Student: The target is ribosomal protein S18-alanine N-acetyltransferase from Enterococcaceae.

Target sequence: MLKRFRAICDTLAQKNAPQLERQVATIGEKHYVIRELRTEDIKALIEVQREVYRGNLPWSRSAFVSELVSPLPHLYLCAEYEQKIVAFCGCRINGNDGHVTNVAVLPNYQGAGIGTWLLQQLETFAKSRGCLTMSLEVRLSNRDAQRLYRKLGYVSRAIKEGYYDETNEDALDMVKYIEE

Starting minibinder: NSDDEEEEEELRRRYGEDYIAFLYVDEDDYDEMYRRFKEYSEELRRLLAEAAKKFRKRGMGDLFALFLKDIIFAKDLSEEERIQMAKELLEMLQ

Predicted structure:
């Protein structure tokens, strides 16, 4: 029997408390519900991706499922406004590193600080797990995201050639050192 | 909405009673998964279709698609073992 199948079944049999309590956050002049993602959210996440990436879908449905049900330490969050997911993000823990896998904010909600707020929650989670760094990849062409990450304390570490399969675009590998 | 209903009917026409097992499978994977799915016994296919219905009722269709992929493509498993996995899915959501 596959280890993944058994691990997921065992996880579903447990009644675990959430890693982050559902809460209301005021970001700018709006109030958002912040909560962990569940597999029931994947259809909405695909729609967010479609709008953020202009119809390109970096992650398939199966990729989202795999991340959300992984037995390895992770945290995936969303921000809801008027019962609609308007942003999501996530990270997984790899040794001493909190690796940010996703940050997506609907275009009409960008620039209001939602992405910053969500990234800070991921950093808090990683720190609580003993991480010394946060890391991520970002498209070299995405200067706005790079600027945001630098303001949050991320620095360039390396270039990963051809990282984005669909466009064959290079990625900038960025890292933030938490224990300074 | 009507686009979702049309897609479901097309899947039903193409795959018959087994169509519900594929509702949440990535579109790029349909042909390969269906080819492998057809190679299994009617008992396994029936159990998987029934599990799909239970997962769908709970909004867990995408999770079921992950389990389906594991059951269909697992290496070094007998069909009896795959049937047992499908039965576990059915019991999980009692």
């Amino acid at each position: 029997m596959l280890k993944r199948f058994r691990a997921i079944c065992d996880t579903l049999a447990q009644k675990n408390a959430p890693q982050l309590e559902r809460q209301v956050a005021t970001i700018g002049e709006k109030h958002y519900v912040i909560r962990e993602l569940r597999t029931e959210d994947i259809k909405a996440l695909i729609e967010v991706q479609r709008e953020v990436y202009r119809g390109n879908l970096p992650w398939s449905r199966s990729a989202f499922v795999s991340e959300l049900v992984s037995p390895l330490p992770h945290l995936y969050l969303c921000a809801e406004y008027e019962q609609k997911i308007v942003a999501f993000c996530g990270c997984r823990i790899n040794g001493n590193d909190g690796h940010v896998t996703n940050v997506a904010v609907l275009p009409n909600y960008q620039g209001a600080g939602i992405g910053t707020w969500l990234l800070q929650q991921l950093e808090t989670f990683a720190k609580s797990r003993g991480c010394l760094t946060m890391s991520l990849e970002v498209r070299l062409s995405n200067r706005d995201a790079q600027r945001l990450y630098r303001k949050l304390g991320y620095v360039s570490r390396a270039i990963k050639e051809g990282y984005y399969d669909e466009t064959n675009e290079d990625a900038l590998d960025m890292v933030k050192y938490i224990e300074e | 909405n009507s686009d979702d209903e049309e897609e479901e009917e097309e899947l039903r026409r193409r795959y018959g009673e087994d169509y519900i097992a594929f509702l949440y499978v990535d579109e790029d994977d349909y042909d390969e998964m269906y080819r492998r799915f057809k190679e299994y016994s009617e008992e396994l296919r029936r159990l998987l279709a029934e599990a799909a219905k239970k997962f769908r009722k709970r909004g867990m269709g995408d999770l079921f698609a992950l389990f389906l992929k594991d059951i269909i493509f697992a290496k070094d498993l007998s069909e009896e073992e795959r049937i047992q996995m499908a039965k576990e899915l059915l019991e999980m959501l009692q």

Tutor: All the structures and binding effects we discuss are computed predictions, not measurements.

Student: Would D62R make the starting binder better?

Tutor: Probably not; it looks far worse. D62, in binder helix 5, lies against target I42 and forms a salt bridge with target R61. With arginine, no reliable bound arrangement emerges, plausibly because two positive charges now face each other.

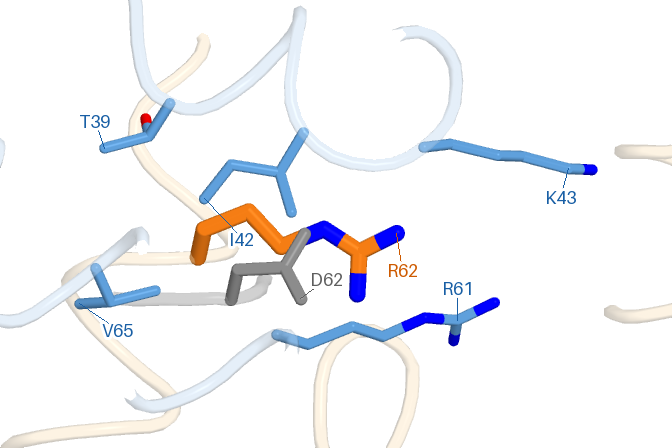
D62R, with the old side chain in gray, the new one in orange, and target residues including I42 and R61 in blue. Each close-up shows one of several predicted models, with close polar atoms joined by dashes; the description keeps to bonds found in a majority of the models.

Student: So if I introduce L63F+D70N, does binding go down?

Tutor: Yes, predicted binding drops sharply. Binder L63 grazes target I8, L12 and V65, while binder D70 pairs with target R4. The mutant cannot be placed confidently. Crowding by the ring, loss of the charge, or both could be responsible.

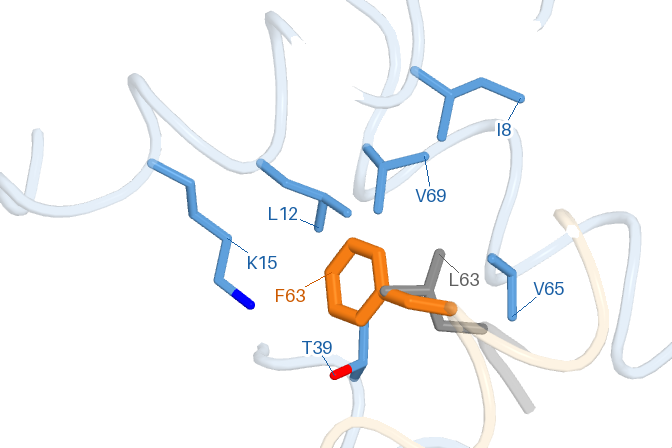
L63F near target I8, L12, V65 and V69.

Student: My colleague thinks L66D binds more poorly than the current lead. Is that true?

Tutor: Yes, the prediction agrees, by a wide margin. Binder L66 rests against target I8 and V65, and aspartate leaves no convincing complex. Burying a charge between hydrophobic side chains is probably costly.

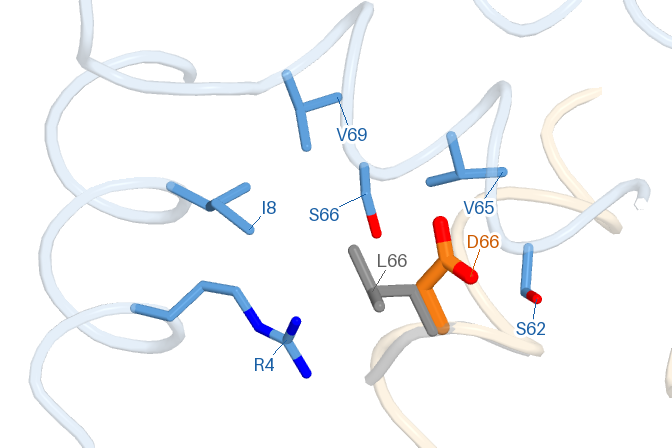
L66D overlaid on the earlier pose, near target I8 and V65.

Student: What is the expected binding outcome of L66F?

Tutor: Probably unchanged binding. The ring keeps target I8 and V65 and also reaches target R4 and S66. The site seems to accept a larger hydrophobic residue without rewarding it, so the starting design remains the current lead.

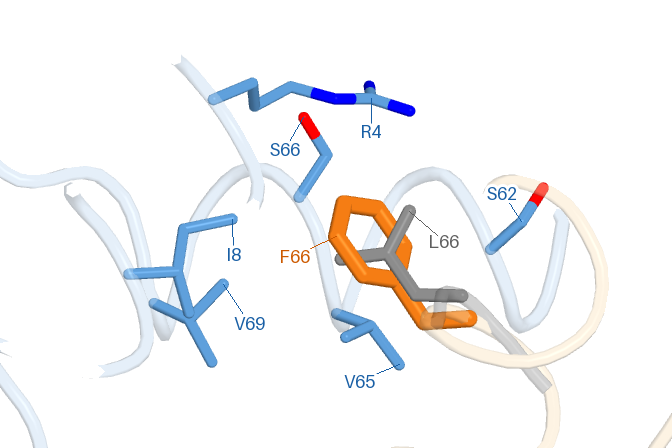
L66F among target R4, I8, V65 and S66.

Student: Does D70E hurt or help?

Tutor: It is predicted to hurt. Binder D70 touches target L2 and bridges to target R4, whereas the glutamate design has no dependable pose. The charge is the same, so side-chain length may matter here.

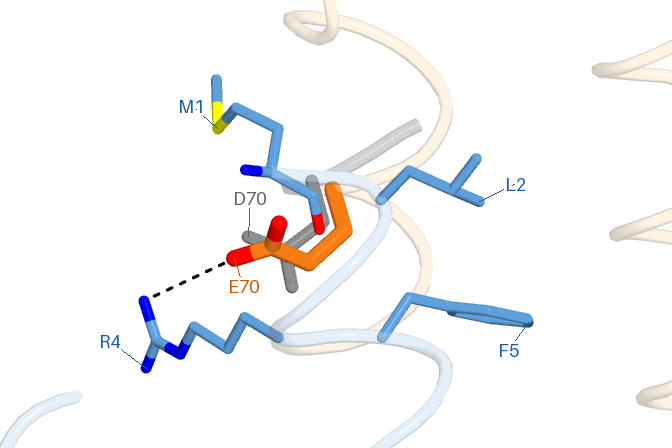
D70E beside target L2 and R4.

Student: How's binding affected by D62E+L66F?

Tutor: It isn't, really, in the prediction. Binder E62 still touches target I42 and R61 but loses the salt bridge, while binder F66 adds target S66 and V69 to the leucine's contacts. That bridge seems dispensable in this combination. Neither mutation is kept.

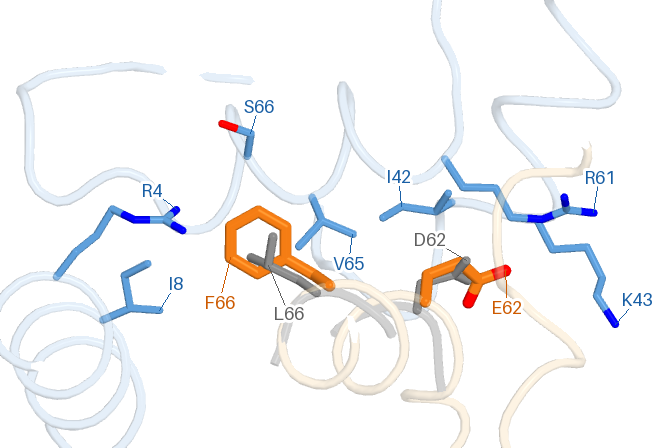
D62E+L66F with target I8, I42, R61 and V65.

Student: Would F67D+A74S make the binder better?

Tutor: Probably not; it looks much worse. Binder F67 covers target F5, I8, C9 and L12, and A74, in a binder loop, meets target L2. The mutant has no clear binding mode. I suspect the charge on that hydrophobic patch, though the serine may contribute.

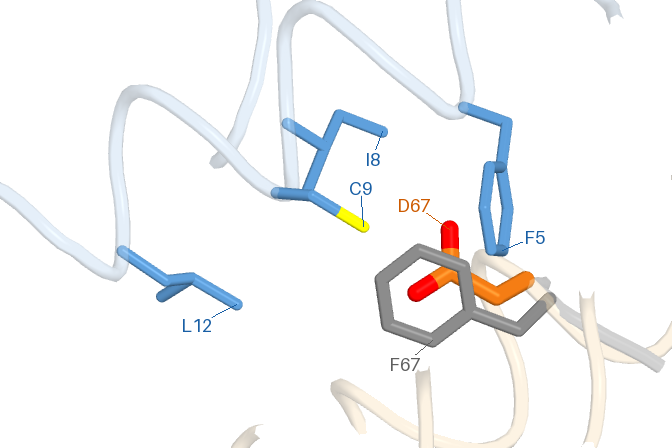
F67D overlaid on the earlier pose, near target F5, I8, C9 and L12.

Student: If I introduce Y24D, does binding go down?

Tutor: No, it is expected to hold steady. This binder loop position goes from brushing target R61 to forming a salt bridge with it, while binder F67 loses target L12. The cost of stripping water from the charges may offset their attraction. Y24 stays.

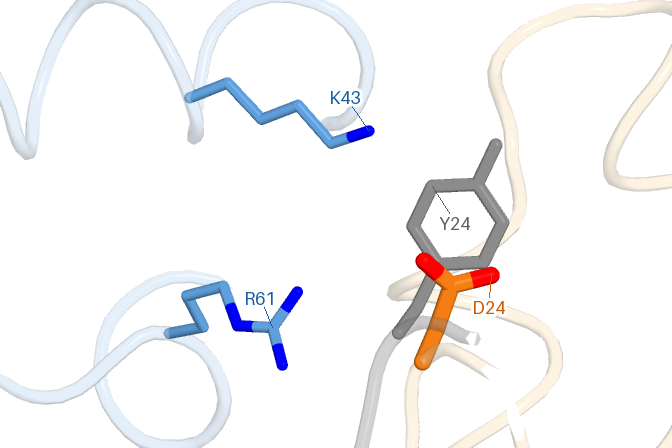
Y24D near target K43 and R61.

Student: Is my colleague right that F67Y binds more poorly than the current lead?

Tutor: Yes, far more poorly in the prediction. Only a hydroxyl is added, yet the fit against target F5, I8, C9 and L12 gives way to an uncertain pose. That suggests this site rejects polar groups.

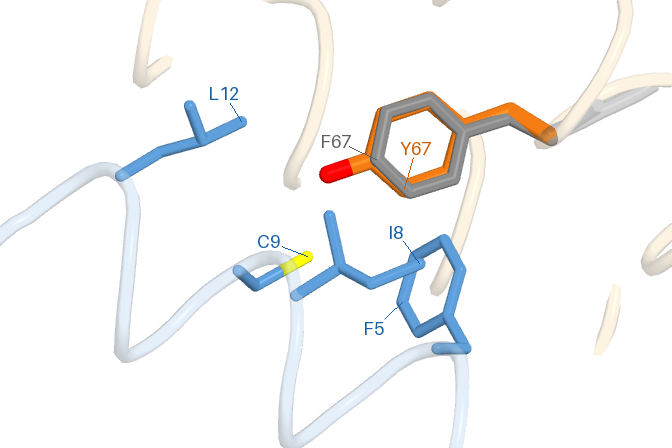
F67Y overlaid on the earlier pose, facing target F5, I8, C9 and L12.

Student: What outcome is expected for F55M?

Tutor: Probably improved binding, and this design becomes the current lead. F55, in binder helix 4, has no steady target contact; methionine just reaches target L12. Binder M60, D62 and L63 gain target L12, V65 and I8 respectively, while binder F67 loses target I8, C9 and L12. The flexible side chain may let its neighbors settle differently.

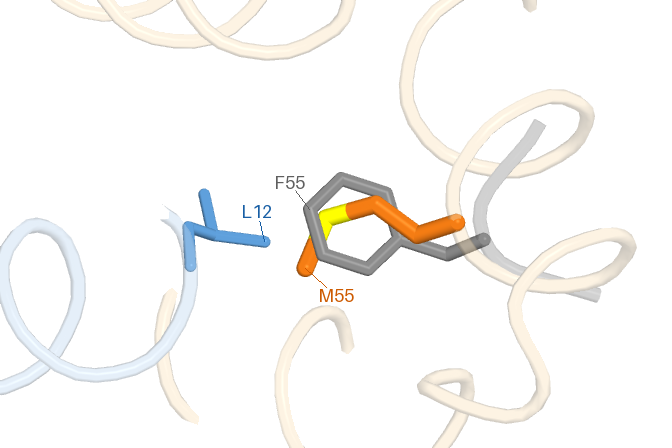
F55M beside target L12.

Student: Tell me whether M55F+D62E hurts or helps.

Tutor: It hurts predicted binding. Restoring phenylalanine removes the light touch on target L12, and glutamate loses the bridge to target R61. Binder M60 and L63 shed contacts as F67 regains some. The reversal alone could explain this, but the effects aren't separated. M55 and D62 stay.

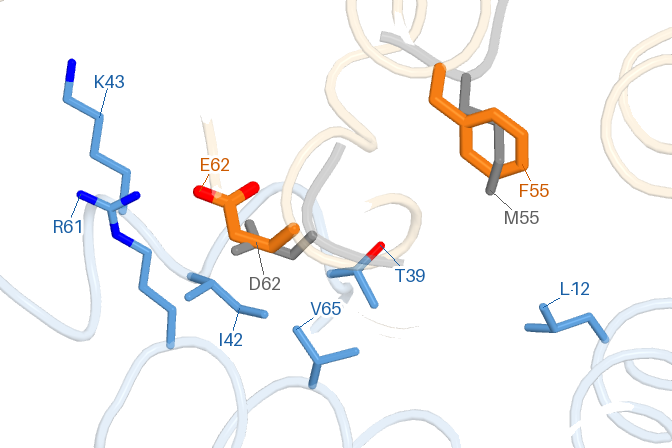
M55F+D62E with target L12, I42 and R61.

Student: How's binding affected by F67H?

Tutor: Very negatively, the prediction says. In the current lead, binder F67 leans on target F5; with histidine, the binder has no trustworthy placement. As with tyrosine, a more polar ring appears unsuitable.

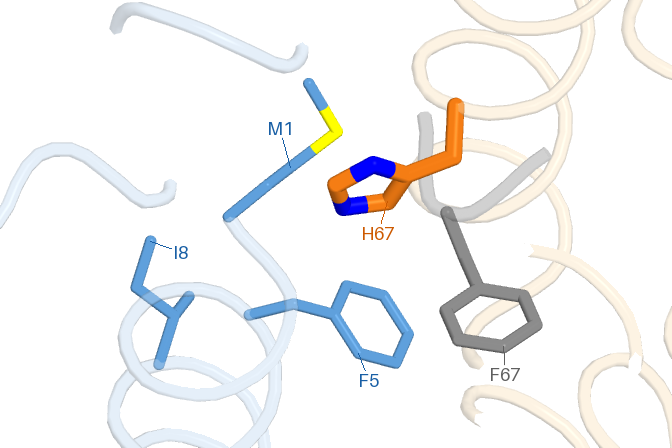
F67H near target M1, F5 and I8.

Student: Would Y24F+D62N improve the binder?

Tutor: Probably not; it looks worse. Binder position 24 skims target R61 either way. Binder N62 keeps target I42 and V65 and hydrogen-bonds to the backbone of target T39, but loses the salt bridge. The missing charge is a plausible cause, though neither mutation is tested alone.

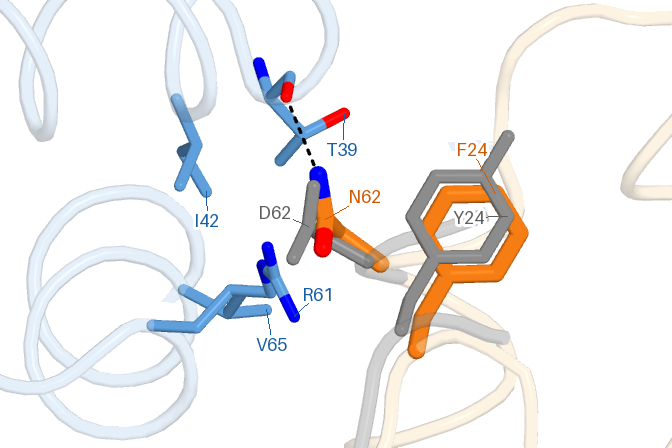
Y24F+D62N with target T39, I42, R61 and V65.

Student: So if I introduce D4E, does binding go down?

Tutor: No, predicted binding goes up, and D4E joins F55M in the current lead. Either acid in binder helix 1 pairs with target K43, perhaps more comfortably with glutamate's reach. Elsewhere, binder F67 gains target I8 and binder M92 gains target L12, while binder A74 loses target M1.

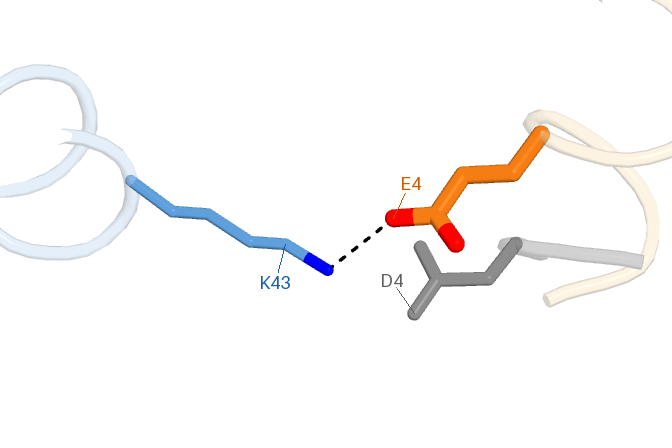
D4E beside target K43.

Student: My colleague expects R58W+E88I to bind more poorly than the current lead. Your opinion?

Tutor: The prediction backs your colleague, with a large drop. Binder position 58 trades a faint contact with target L12 for one with target E40, position 88 stays against target F5, and binder M92 loses target L12. These modest shifts don't explain so big a loss.

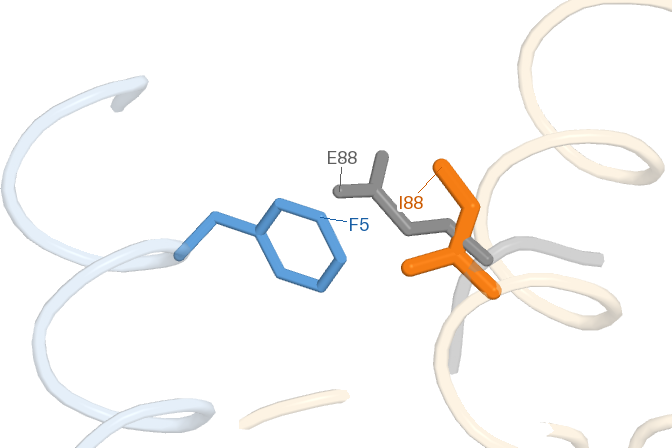
E88I beside target F5.

Student: What is the expected outcome of F67V?

Tutor: Probably diminished binding. Valine still meets target F5 and I8, but binder L63 loses target T11 and L12, and binder D26 loses its hydrogen bond to target S60, despite gains elsewhere. A small hydrophobic residue seems less damaging than a polar one, yet may underfill the space.

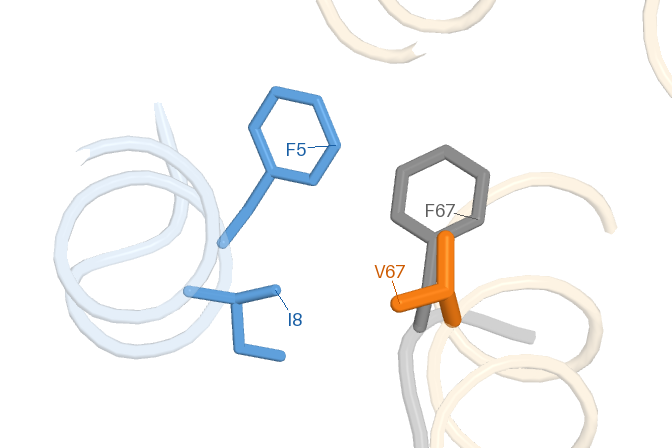
F67V near target F5 and I8.

Student: Does D26E hurt or help?

Tutor: Neither, by prediction. Both acids hydrogen-bond to target S60 and the backbone of target S62, so this binder loop apparently accommodates the extra length. D26 stays.

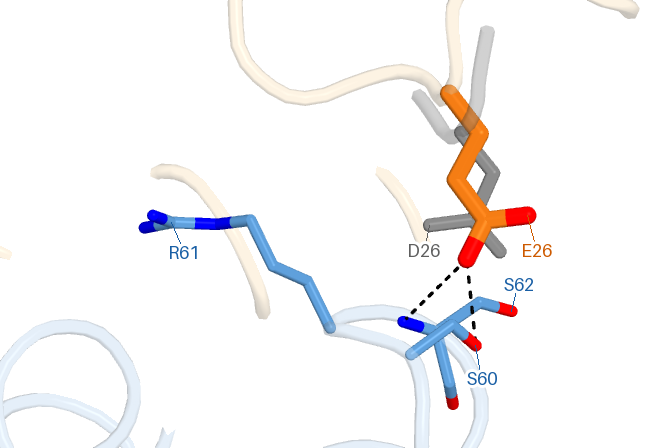
D26E with target S60, R61 and S62.

Student: How's binding affected by Y30R+I71V?

Tutor: Positively, in the prediction, so both are kept. Position 30, in binder helix 3, has no steady target contact before or after. In helix 5, valine retains isoleucine's contacts with target M1 and F5 but gives up target R4 and I8. The contacts don't explain the gain, and neither mutation can be credited alone.

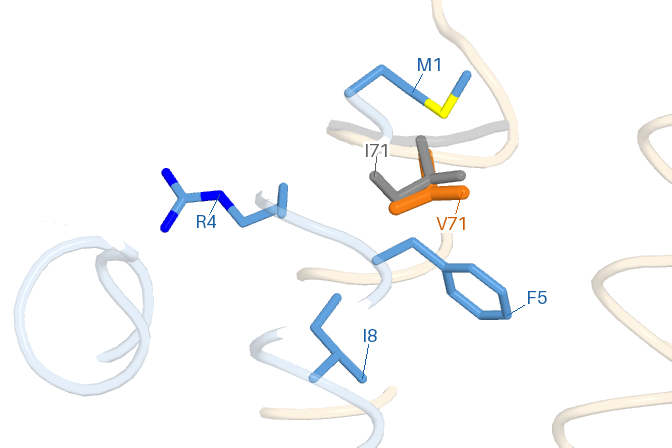
I71V near target M1, R4, F5 and I8.

Student: Which design comes out best overall?

Tutor: The one carrying D4E+Y30R+F55M+I71V, predicted to bind far better than the start, with a confidently modelled interface.

Its sequence: NSDEEEEEEELRRRYGEDYIAFLYVDEDDRDEMYRRFKEYSEELRRLLAEAAKKMRKRGMGDLFALFLKDVIFAKDLSEEERIQMAKELLEMLQ

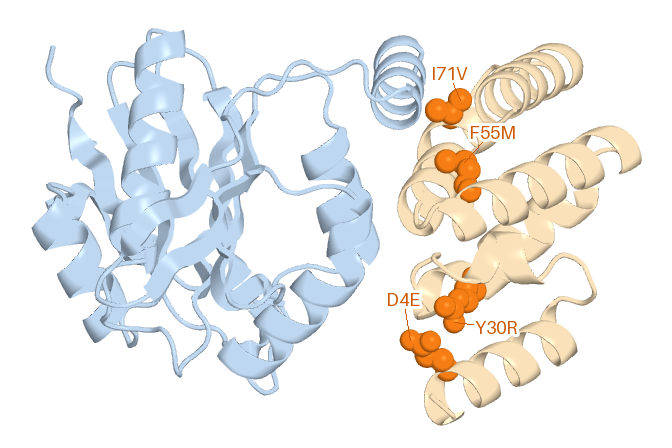
The final complex, with the target pale blue, the binder pale orange, and side chains that differ from the start as orange spheres.

Student: So what does this target want from a binder?

Tutor: The predictions favor a hydrophobic face on binder helix 5, covering target F5, I8, L12 and V65: leucine at 63, leucine or phenylalanine at 66, and especially phenylalanine at 67. Methionine is preferred to phenylalanine at nearby 55, and binder M85, L89, M92 and L93 extend the face along helix 6.

Around it, they favor binder acids: E4 for target K43, D62 for target R61, D70 for target R4, and either acid at 26 for target S60 and S62. Binder R30 and V71 are favored as a pair.

They argue against aspartate at binder position 66, polar or smaller residues at 67, arginine at 62, glutamate at 70, and R58W+E88I. An extra contact or salt bridge does not by itself mean better predicted binding.